Ranking minibinder variants against an SCP domain-containing protein

The target is an SCP domain-containing protein from leotiomyceta.

Target sequence: MRGSSAACHVLFFLLWVSATLANPIINEDTRSLEKRAVPPAPTDPTFISTILSRVNVYRNLHSAPPVTWDAGLAQTAKTAATRCSAVHTPNNRYGENIYSFYLIPKTRVPDFNLRLKKGIDWWYGEVRYYDVNNPAPAYHFTQLVWKSTKKIGCSWSPNQCATPNGDYFLVCEFDPQGNQGGQFHVNVLDA

Starting binder sequence: MSKKDLSKEQRKALKKILAAILDELYKLMDEYLEKNGDTKESERVFDEFSEVIIAIAILINKL

Here is the predicted structure of the unmutated complex.
């Protein structure tokens, strides 16, 4: 039953997106686009609550206890995000997930709440690659749902990066660190 | 109707097809956001899109 329902939803969504791309919605944001060019601070309550609710939904799907916010980890994440690079923090004692995006043209103002959700959902989407015997292609997913991880802290880069495309970086730090060899079968439980 | 006795070859083929569909869905969502911008309507479309993407990703994982 469920499999049949899922297939119908996928086909309908594909048709709808294709029609939308072919015939763009005549949709002008009429006013009050009070979007900020500067990302929210890691202390912003909406930023924090969005992360916790979304991460903890995924953790619950995989029978992992909810994580709680840690301001020290958020500060570590801010330092990492300020480097404006996809390269992981050297000698990091924490688990670390990195997401970046840019807009075209780079002068457009992002919806940082949308982009935050996209980053977290894209990390989770690596579940499709997960194999307990070869987990490396899914390390963002496995860190998100790592059972023994207790705390998370995240930050955007404080400003649009000076990269050629004007990237923004999101970094999340996790404590205890996940993705430890030999421990996947006990820390990454099935959905 | 669910049949757990799909052959290894059938499972591999199905994973490959679903993965290709999923890759195209990621591209379509990125194109949608690029064309239409980061608006409230785009966020609504994204939320629906993400539910579909995640459901497919879980299905691939279970095959």
């Amino acid at each position: 039953m469920r499999g049949s329902s899922a297939a119908c939803h996928v086909l309908f969504f594909l048709l709808w997106v294709s029609a939308t791309l072919a015939n763009p919605i005549i949709n002008e944001d009429t006013r009050s686009l009070e979007k900020r060019a500067v990302p929210p601070a890691p202390t912003d309550p909406t930023f924090i609550s969005t992360i916790l609710s979304r991460v903890n939904v995924y953790r619950n799907l995989h029978s992992a206890p909810p994580v709680t916010w840690d301001a020290g980890l958020a500060q570590t994440a801010k330092t990492a995000a300020t480097r404006c690079s996809a390269v992981h923090t050297p000698n990091n004692r924490y688990g670390e997930n990195i997401y970046s995006f840019y807009l075209i043209p780079k002068t457009r103002v992002p919806d940082f709440n949308l982009r935050l959700k996209k980053g977290i959902d894209w990390w989770y989407g690596e579940v499709r690659y997960y194999d307990v015997n070869n987990p490396a292609p899914a390390y963002h997913f496995t860190q998100l749902v790592w059972k023994s991880t207790k705390k998370i802290g995240c930050s955007w880069s404080p400003n649009q990066c000076a990269t050629p495309n004007g990237d923004y970086f999101l970094v999340c730090e996790f404590d205890p660190q996940g993705n430890q060899g030999g421990q996947f079968h006990v820390n990454v439980l099935d959905a | 109707m669910s049949k757990k006795d799909l052959s290894k070859e059938q499972r591999k083929a199905l994973k490959k097809i679903l993965a290709a569909i999923l890759d195209e869905l990621y591209k379509l969502m990125d194109e949608y956001l690029e064309k239409n911008g980061d608006t409230k309507e785009s966020e609504r479309v994204f939320d629906e899109f993400s539910e579909v993407i995640i459901a497919i990703a879980i299905l691939i994982n279970k095959l």

Nothing here rests on binding measurements; every structure and every effect is a prediction.

Round 1 mutates the binder with D30Y and V45E. Relative to the starting design, which is the first incumbent, the pair is predicted to strongly disfavor complex formation. On helix 1, D30 gives up its salt bridge with target K118, and on helix 2, V45 gives up its hydrophobic contact with target W16. Neither replacement finds a lasting partner. Either loss could be responsible, and both mutations are dropped.

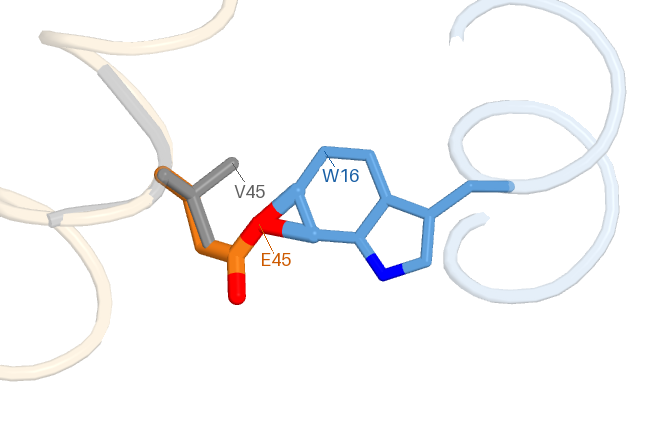
V45E is shown near target W16, with the old side chain gray, the new one orange and the target residue blue. Only one of the repeated predictions is pictured each time, with dashes for its possible hydrogen bonds; some don't hold up in repeat predictions, and the text doesn't count them.

Round 2 combines D30W with E43H. With these installed, the design is expected to prove an inferior binder. Tryptophan lies against target K118 but cannot pair with its charge. On helix 2, histidine trades the salt bridge to target K117 for hydrogen bonds to target D111 and K117, and the binder shifts position. The new contacts apparently do not repay the lost charge pairs.

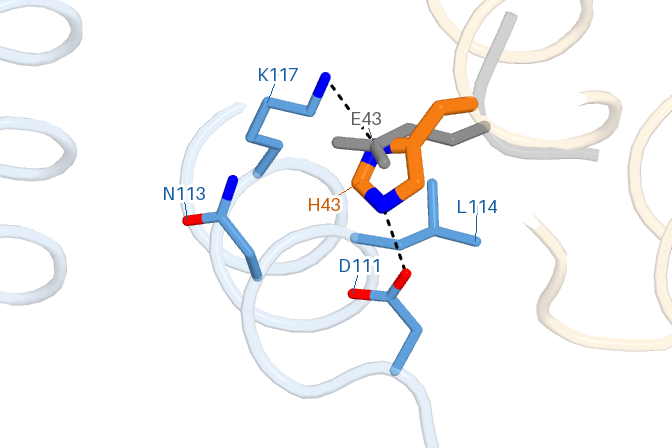
E43H is shown with target D111, N113, L114 and K117.

Round 3 makes L28I in helix 1. Predicted binding of the target improves. Leucine rests against target V17 and L21, whereas isoleucine only grazes them, so the local contacts do not explain the gain. It may arise on helix 2, where binder F46 now reaches target L114 and binder I54 reaches target D121. The L28I variant becomes the incumbent.

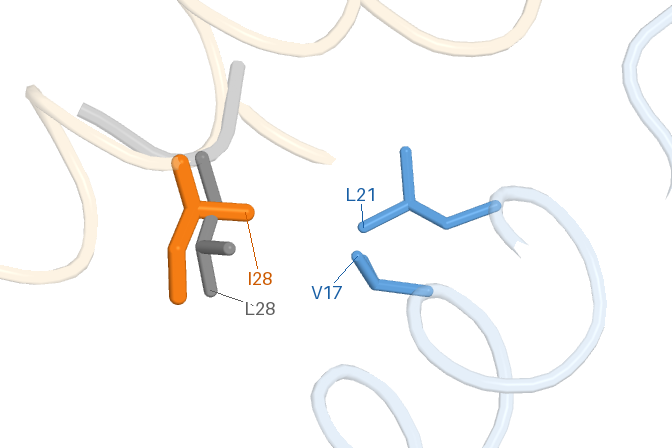
L28I is shown beside target V17 and L21.

Round 4 pairs Y32F with I54Y. Relative to the incumbent, they seem to disfavor the modelled complex. Binder position 32 keeps its contacts with target T20 and L21, but position 54 moves from target D121 and Y124 to V57 and L61. Binder I58 also leaves target Y124. The bulkier ring may unseat this part of helix 2, though its effect is not isolated.

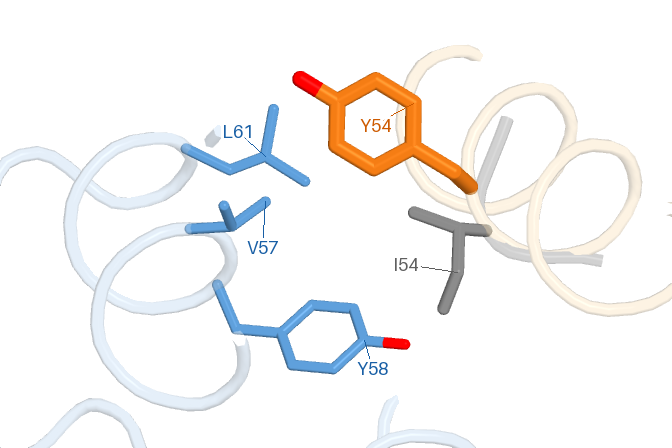
I54Y is shown with target V57, Y58 and L61, the old binder overlaid on the new pose.

Round 5 places D38N in the loop between the binder's helices. With it installed, the design is predicted to be a far inferior binder. Aspartate forms a salt bridge with target R115, hydrogen-bonds to the backbone of target D111 and nestles against target P110 and D111. Asparagine keeps only a contact with D111, and the pose changes. The two side chains are nearly the same size, which points to the negative charge as the important feature.

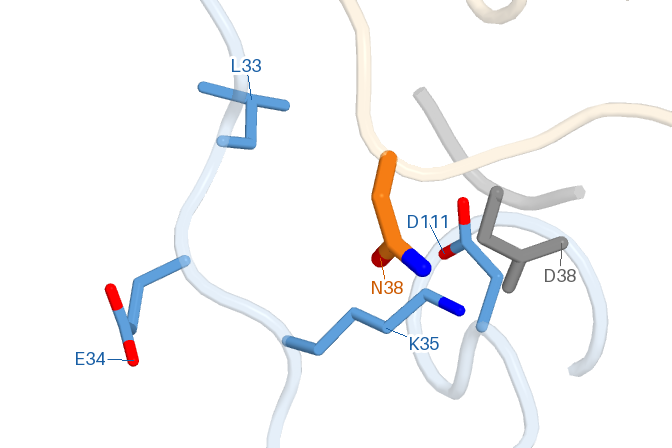
D38N is shown with target L33, E34, K35 and D111, the old binder overlaid on the new pose.

Round 6 tries D38R. Predicted binding deteriorates sharply. The variant cannot be placed on the target with confidence, so its contacts are unknown. A long, positive side chain is plausibly a poor substitute for one that pairs with target R115.

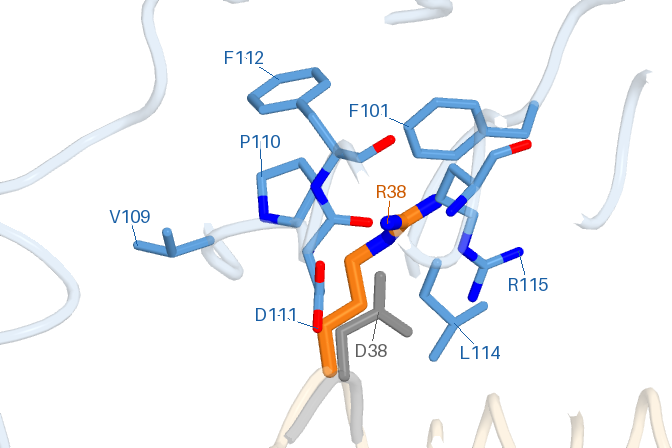
D38R is overlaid on the earlier design's pose, near target P110, D111 and R115.

Round 7 introduces Y26A and A57R. Compared with the incumbent, they are predicted to disfavor complex formation. Alanine removes the helix 1 ring that touches target W122 and R128, along with its hydrogen bond to R128. Arginine reaches from helix 2 to target Y124, while binder F46 loses target D121 and W122. Thinner packing is a possible cause, but the two mutations cannot be judged separately.

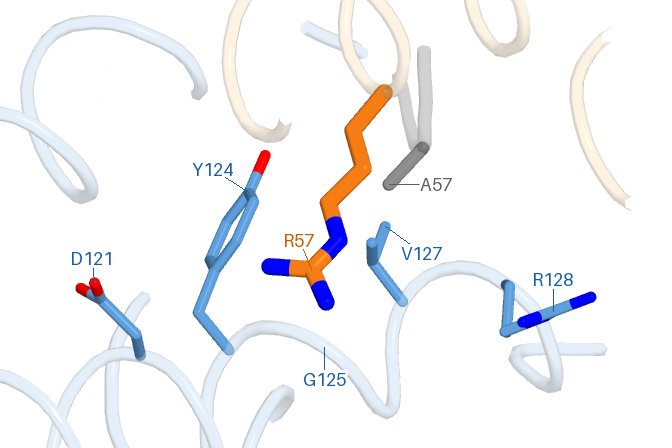
A57R is shown with target D121, Y124, V127 and R128.

Round 8 tests A57Y alone. With it in place, the design is expected to prove a roughly equivalent binder. Alanine scarcely reaches the target, while tyrosine lies against target Y124 and V127. Elsewhere contacts come and go, and binder Y26 loses its hydrogen bond to target R128. There seems to be room for a ring but no net reward, so the incumbent stays.

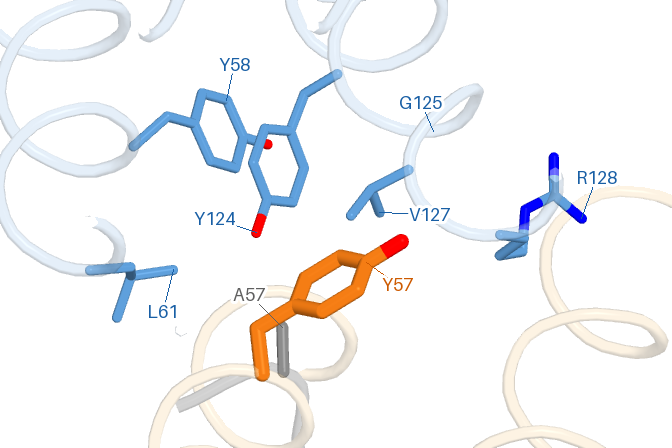
A57Y is shown with target Y124, V127 and R128, the old binder overlaid on the new pose.

Round 9 makes L22M in helix 1. Computed binding deteriorates. Methionine touches target R128 as leucine does, and binder D23 gains polar contacts with target R128 and Y129. However, binder Y26 loses its hydrogen bond to R128, and binder F46 leaves target L114 and D121. The longer, more flexible side chain may disturb the fit beyond its own site.

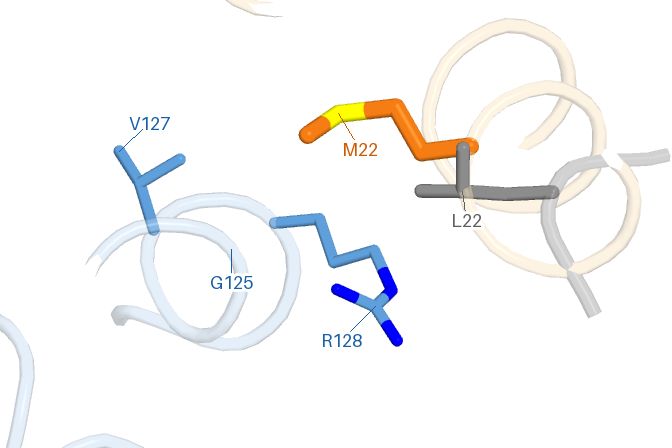
L22M is shown beside target G125, V127 and R128.

Round 10 returns to the loop with D38E. Relative to the incumbent, it seems to disfavor the predicted complex. Glutamate preserves the salt bridge with target R115 and the hydrogen bond to the target D111 backbone, but leans on target L103 in place of P110 and D111. The penalty is smaller than for asparagine or arginine, suggesting that charge matters most and that length matters too.

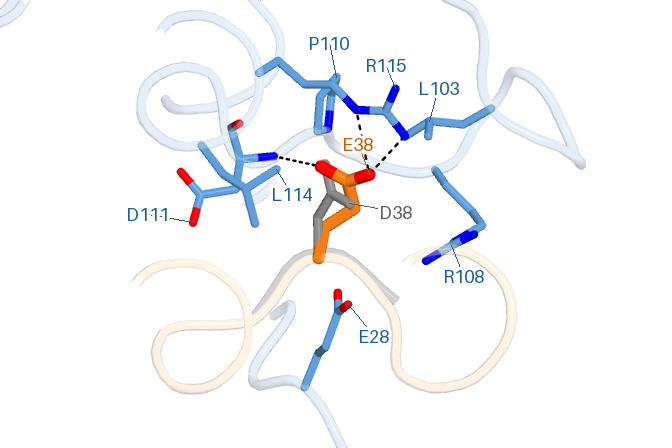
D38E is shown with target L103, P110, D111 and R115.

Round 11 changes the neighboring loop residue with T39H. The result is predicted to be about as good a binder as the incumbent. Threonine only brushes target D111 and L114, and histidine does the same while also skimming target R31. This position appears peripheral, and the mutation is not kept.

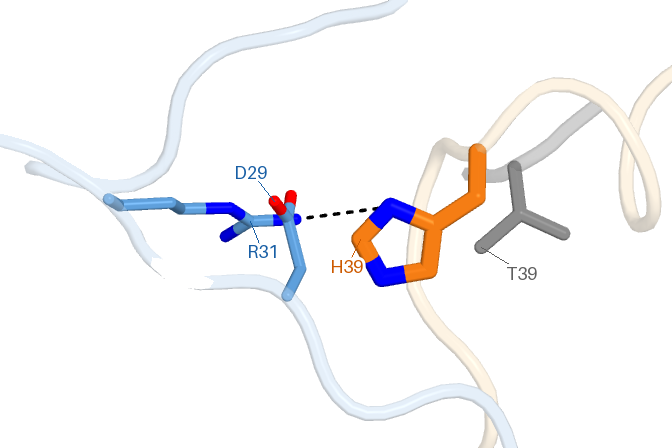
T39H is shown near target D29 and R31.

Round 12 combines Y26E and F49H. Predicted binding remains comparable. Glutamate replaces the tyrosine's packing and hydrogen bond with a salt bridge to target R128. On helix 2, histidine abandons the phenylalanine's contacts with target F13 and V17. The new charge pair may offset the losses, or both rings may contribute little. The incumbent is unchanged.

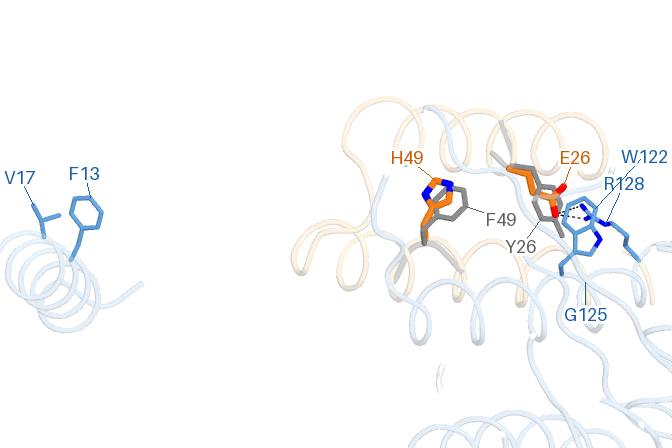
Y26E and F49H are shown with target F13, V17, W122 and R128.

Round 13 makes E43V. Relative to the incumbent, it is predicted to leave complex formation essentially unaffected. Glutamate pairs with target K117 and hydrogen-bonds to target N113, but also sits near the negative charge of target D111. Valine simply rests on target D111 and L114. Removing an attraction and a repulsion together may roughly cancel, and the binder keeps E43.

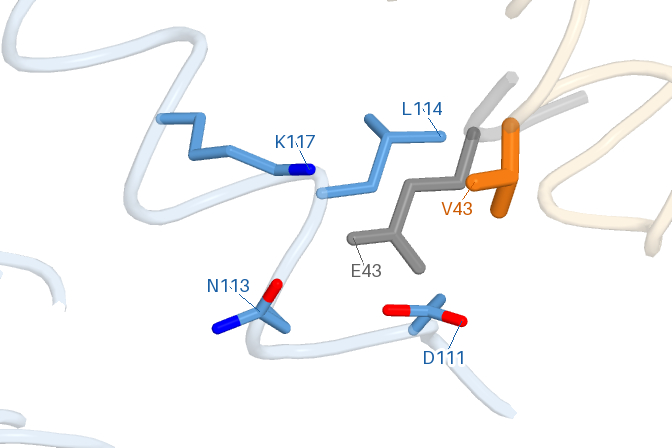
E43V is shown with target D111, N113, L114 and K117.

Round 14 pairs L33Q with N61Y. With both installed, the design is expected to be an inferior binder. On helix 1, glutamine exchanges leucine's packing against target L114 and K118 for a hydrogen bond to K118. On helix 2, tyrosine loses asparagine's hydrogen bonds to the backbone of target V127 and Y130, although it touches both and bonds to target D190. Either exchange could account for the decline.

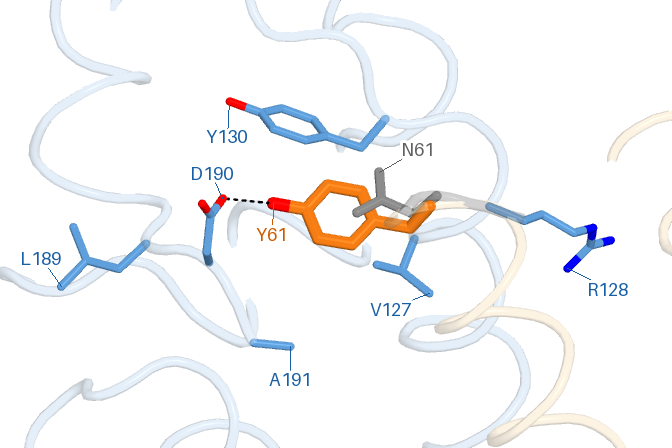
N61Y is shown with target V127, Y130 and D190.

Round 15 tries L22V. Modelled binding of the target improves. Valine still touches target R128, while binder Y26 loses its hold on that arginine. No added contact explains the gain. Set beside the methionine result, it suggests that a compact side chain suits this spot. L22V joins L28I in the incumbent.

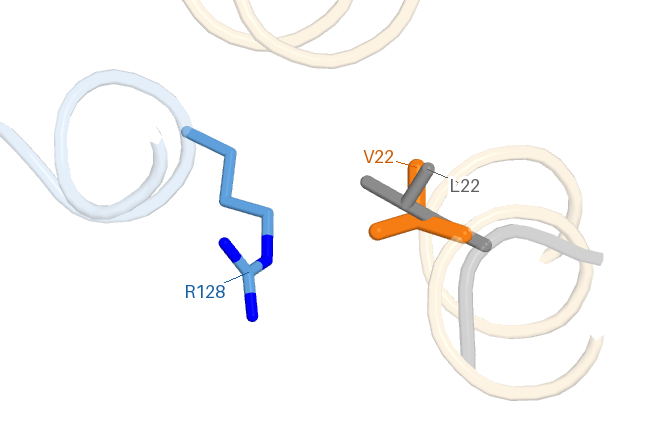
L22V is shown beside target R128.

Round 16 applies D38R to this new incumbent. It is predicted to strongly disfavor complex formation. Arginine contacts target V109 and hydrogen-bonds to its backbone, but the aspartate's interactions with target P110, D111 and R115 all disappear. As in round 6, reversing the charge is the likely problem.

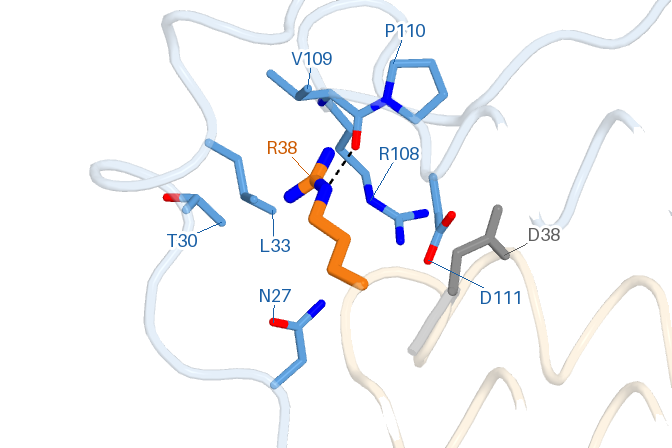
D38R is shown with target R108, V109, P110 and D111.

Round 17 introduces A19N and D47E. With these installed, the design is expected to prove a superior binder. On helix 1, where alanine has no stable partner, asparagine forms hydrogen bonds with target R128, including through its own backbone. On helix 2, aspartate pairs only with target K117, whereas the longer glutamate bridges target R54 as well. Either or both could supply the gain, and both are carried forward.

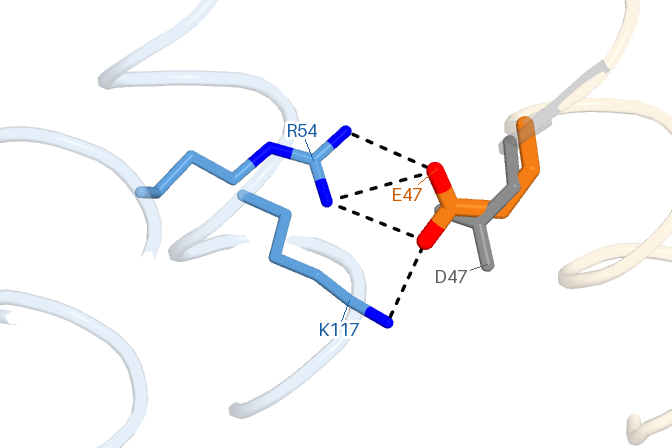
D47E is shown with target R54 and K117.

Round 18 combines D23I and Y26W in helix 1. Predicted binding deteriorates greatly. Isoleucine removes a salt bridge to target R128, and binder N19 loses its backbone hydrogen bond to the same residue. Tryptophan spreads from target W122 onto K118 and D121. Lost polar contacts, added bulk or both may be responsible, and the pair is dropped.

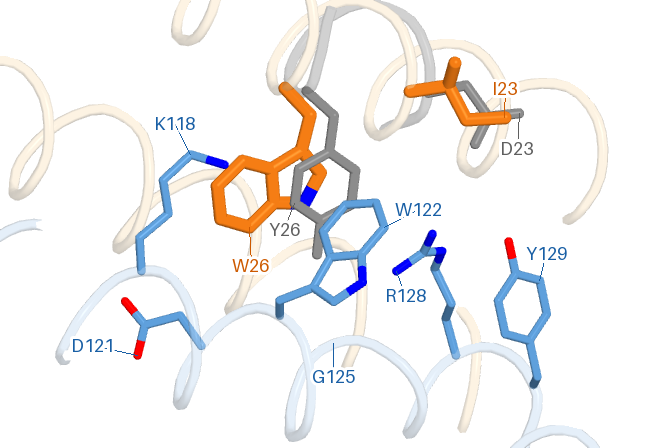
Y26W and D23I are shown with target K118, D121, W122 and R128.

The best design overall carries A19N, L22V, L28I and D47E. It is predicted to bind far better than the starting design, and its interface is modelled with confidence.

Final binder sequence: MSKKDLSKEQRKALKKILNAIVDELYKIMDEYLEKNGDTKESERVFEEFSEVIIAIAILINKL

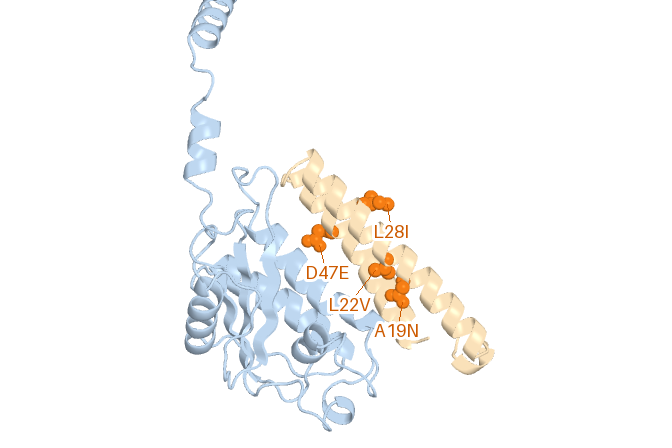
The whole final complex is shown with the target pale blue, the binder pale orange and the side chains that differ from the start as orange spheres.

The predictions favor a binder that meets this target's basic residues with acidic ones. The clearest case is binder D38, whose short, negative side chain fits target R115 and the D111 backbone better than any substitute tried. In the best design, binder D23 also pairs with target R128, binder D30 with target K118, and binder E47 with target R54 and K117, although these positions are only ever mutated alongside others.

Around those charges, the predictions favor a compact valine at binder position 22 and isoleucine at 28. The best model also uses binder N19 and N61 for hydrogen bonds to the target's V127 to Y130 stretch. Its nonpolar packing comes from binder L33 and F46 against target L114 and K118, binder Y26 against target W122, and binder I54 and I58 against target Y124. Binder positions 39, 43 and 57 tolerate the single mutations tried, without benefit.

The predictions argue against neutralizing, reversing or lengthening binder D38, and against methionine at 22. With less certainty, they also discourage trading the salt bridges at binder positions 23 and 30 for hydrophobic or aromatic side chains.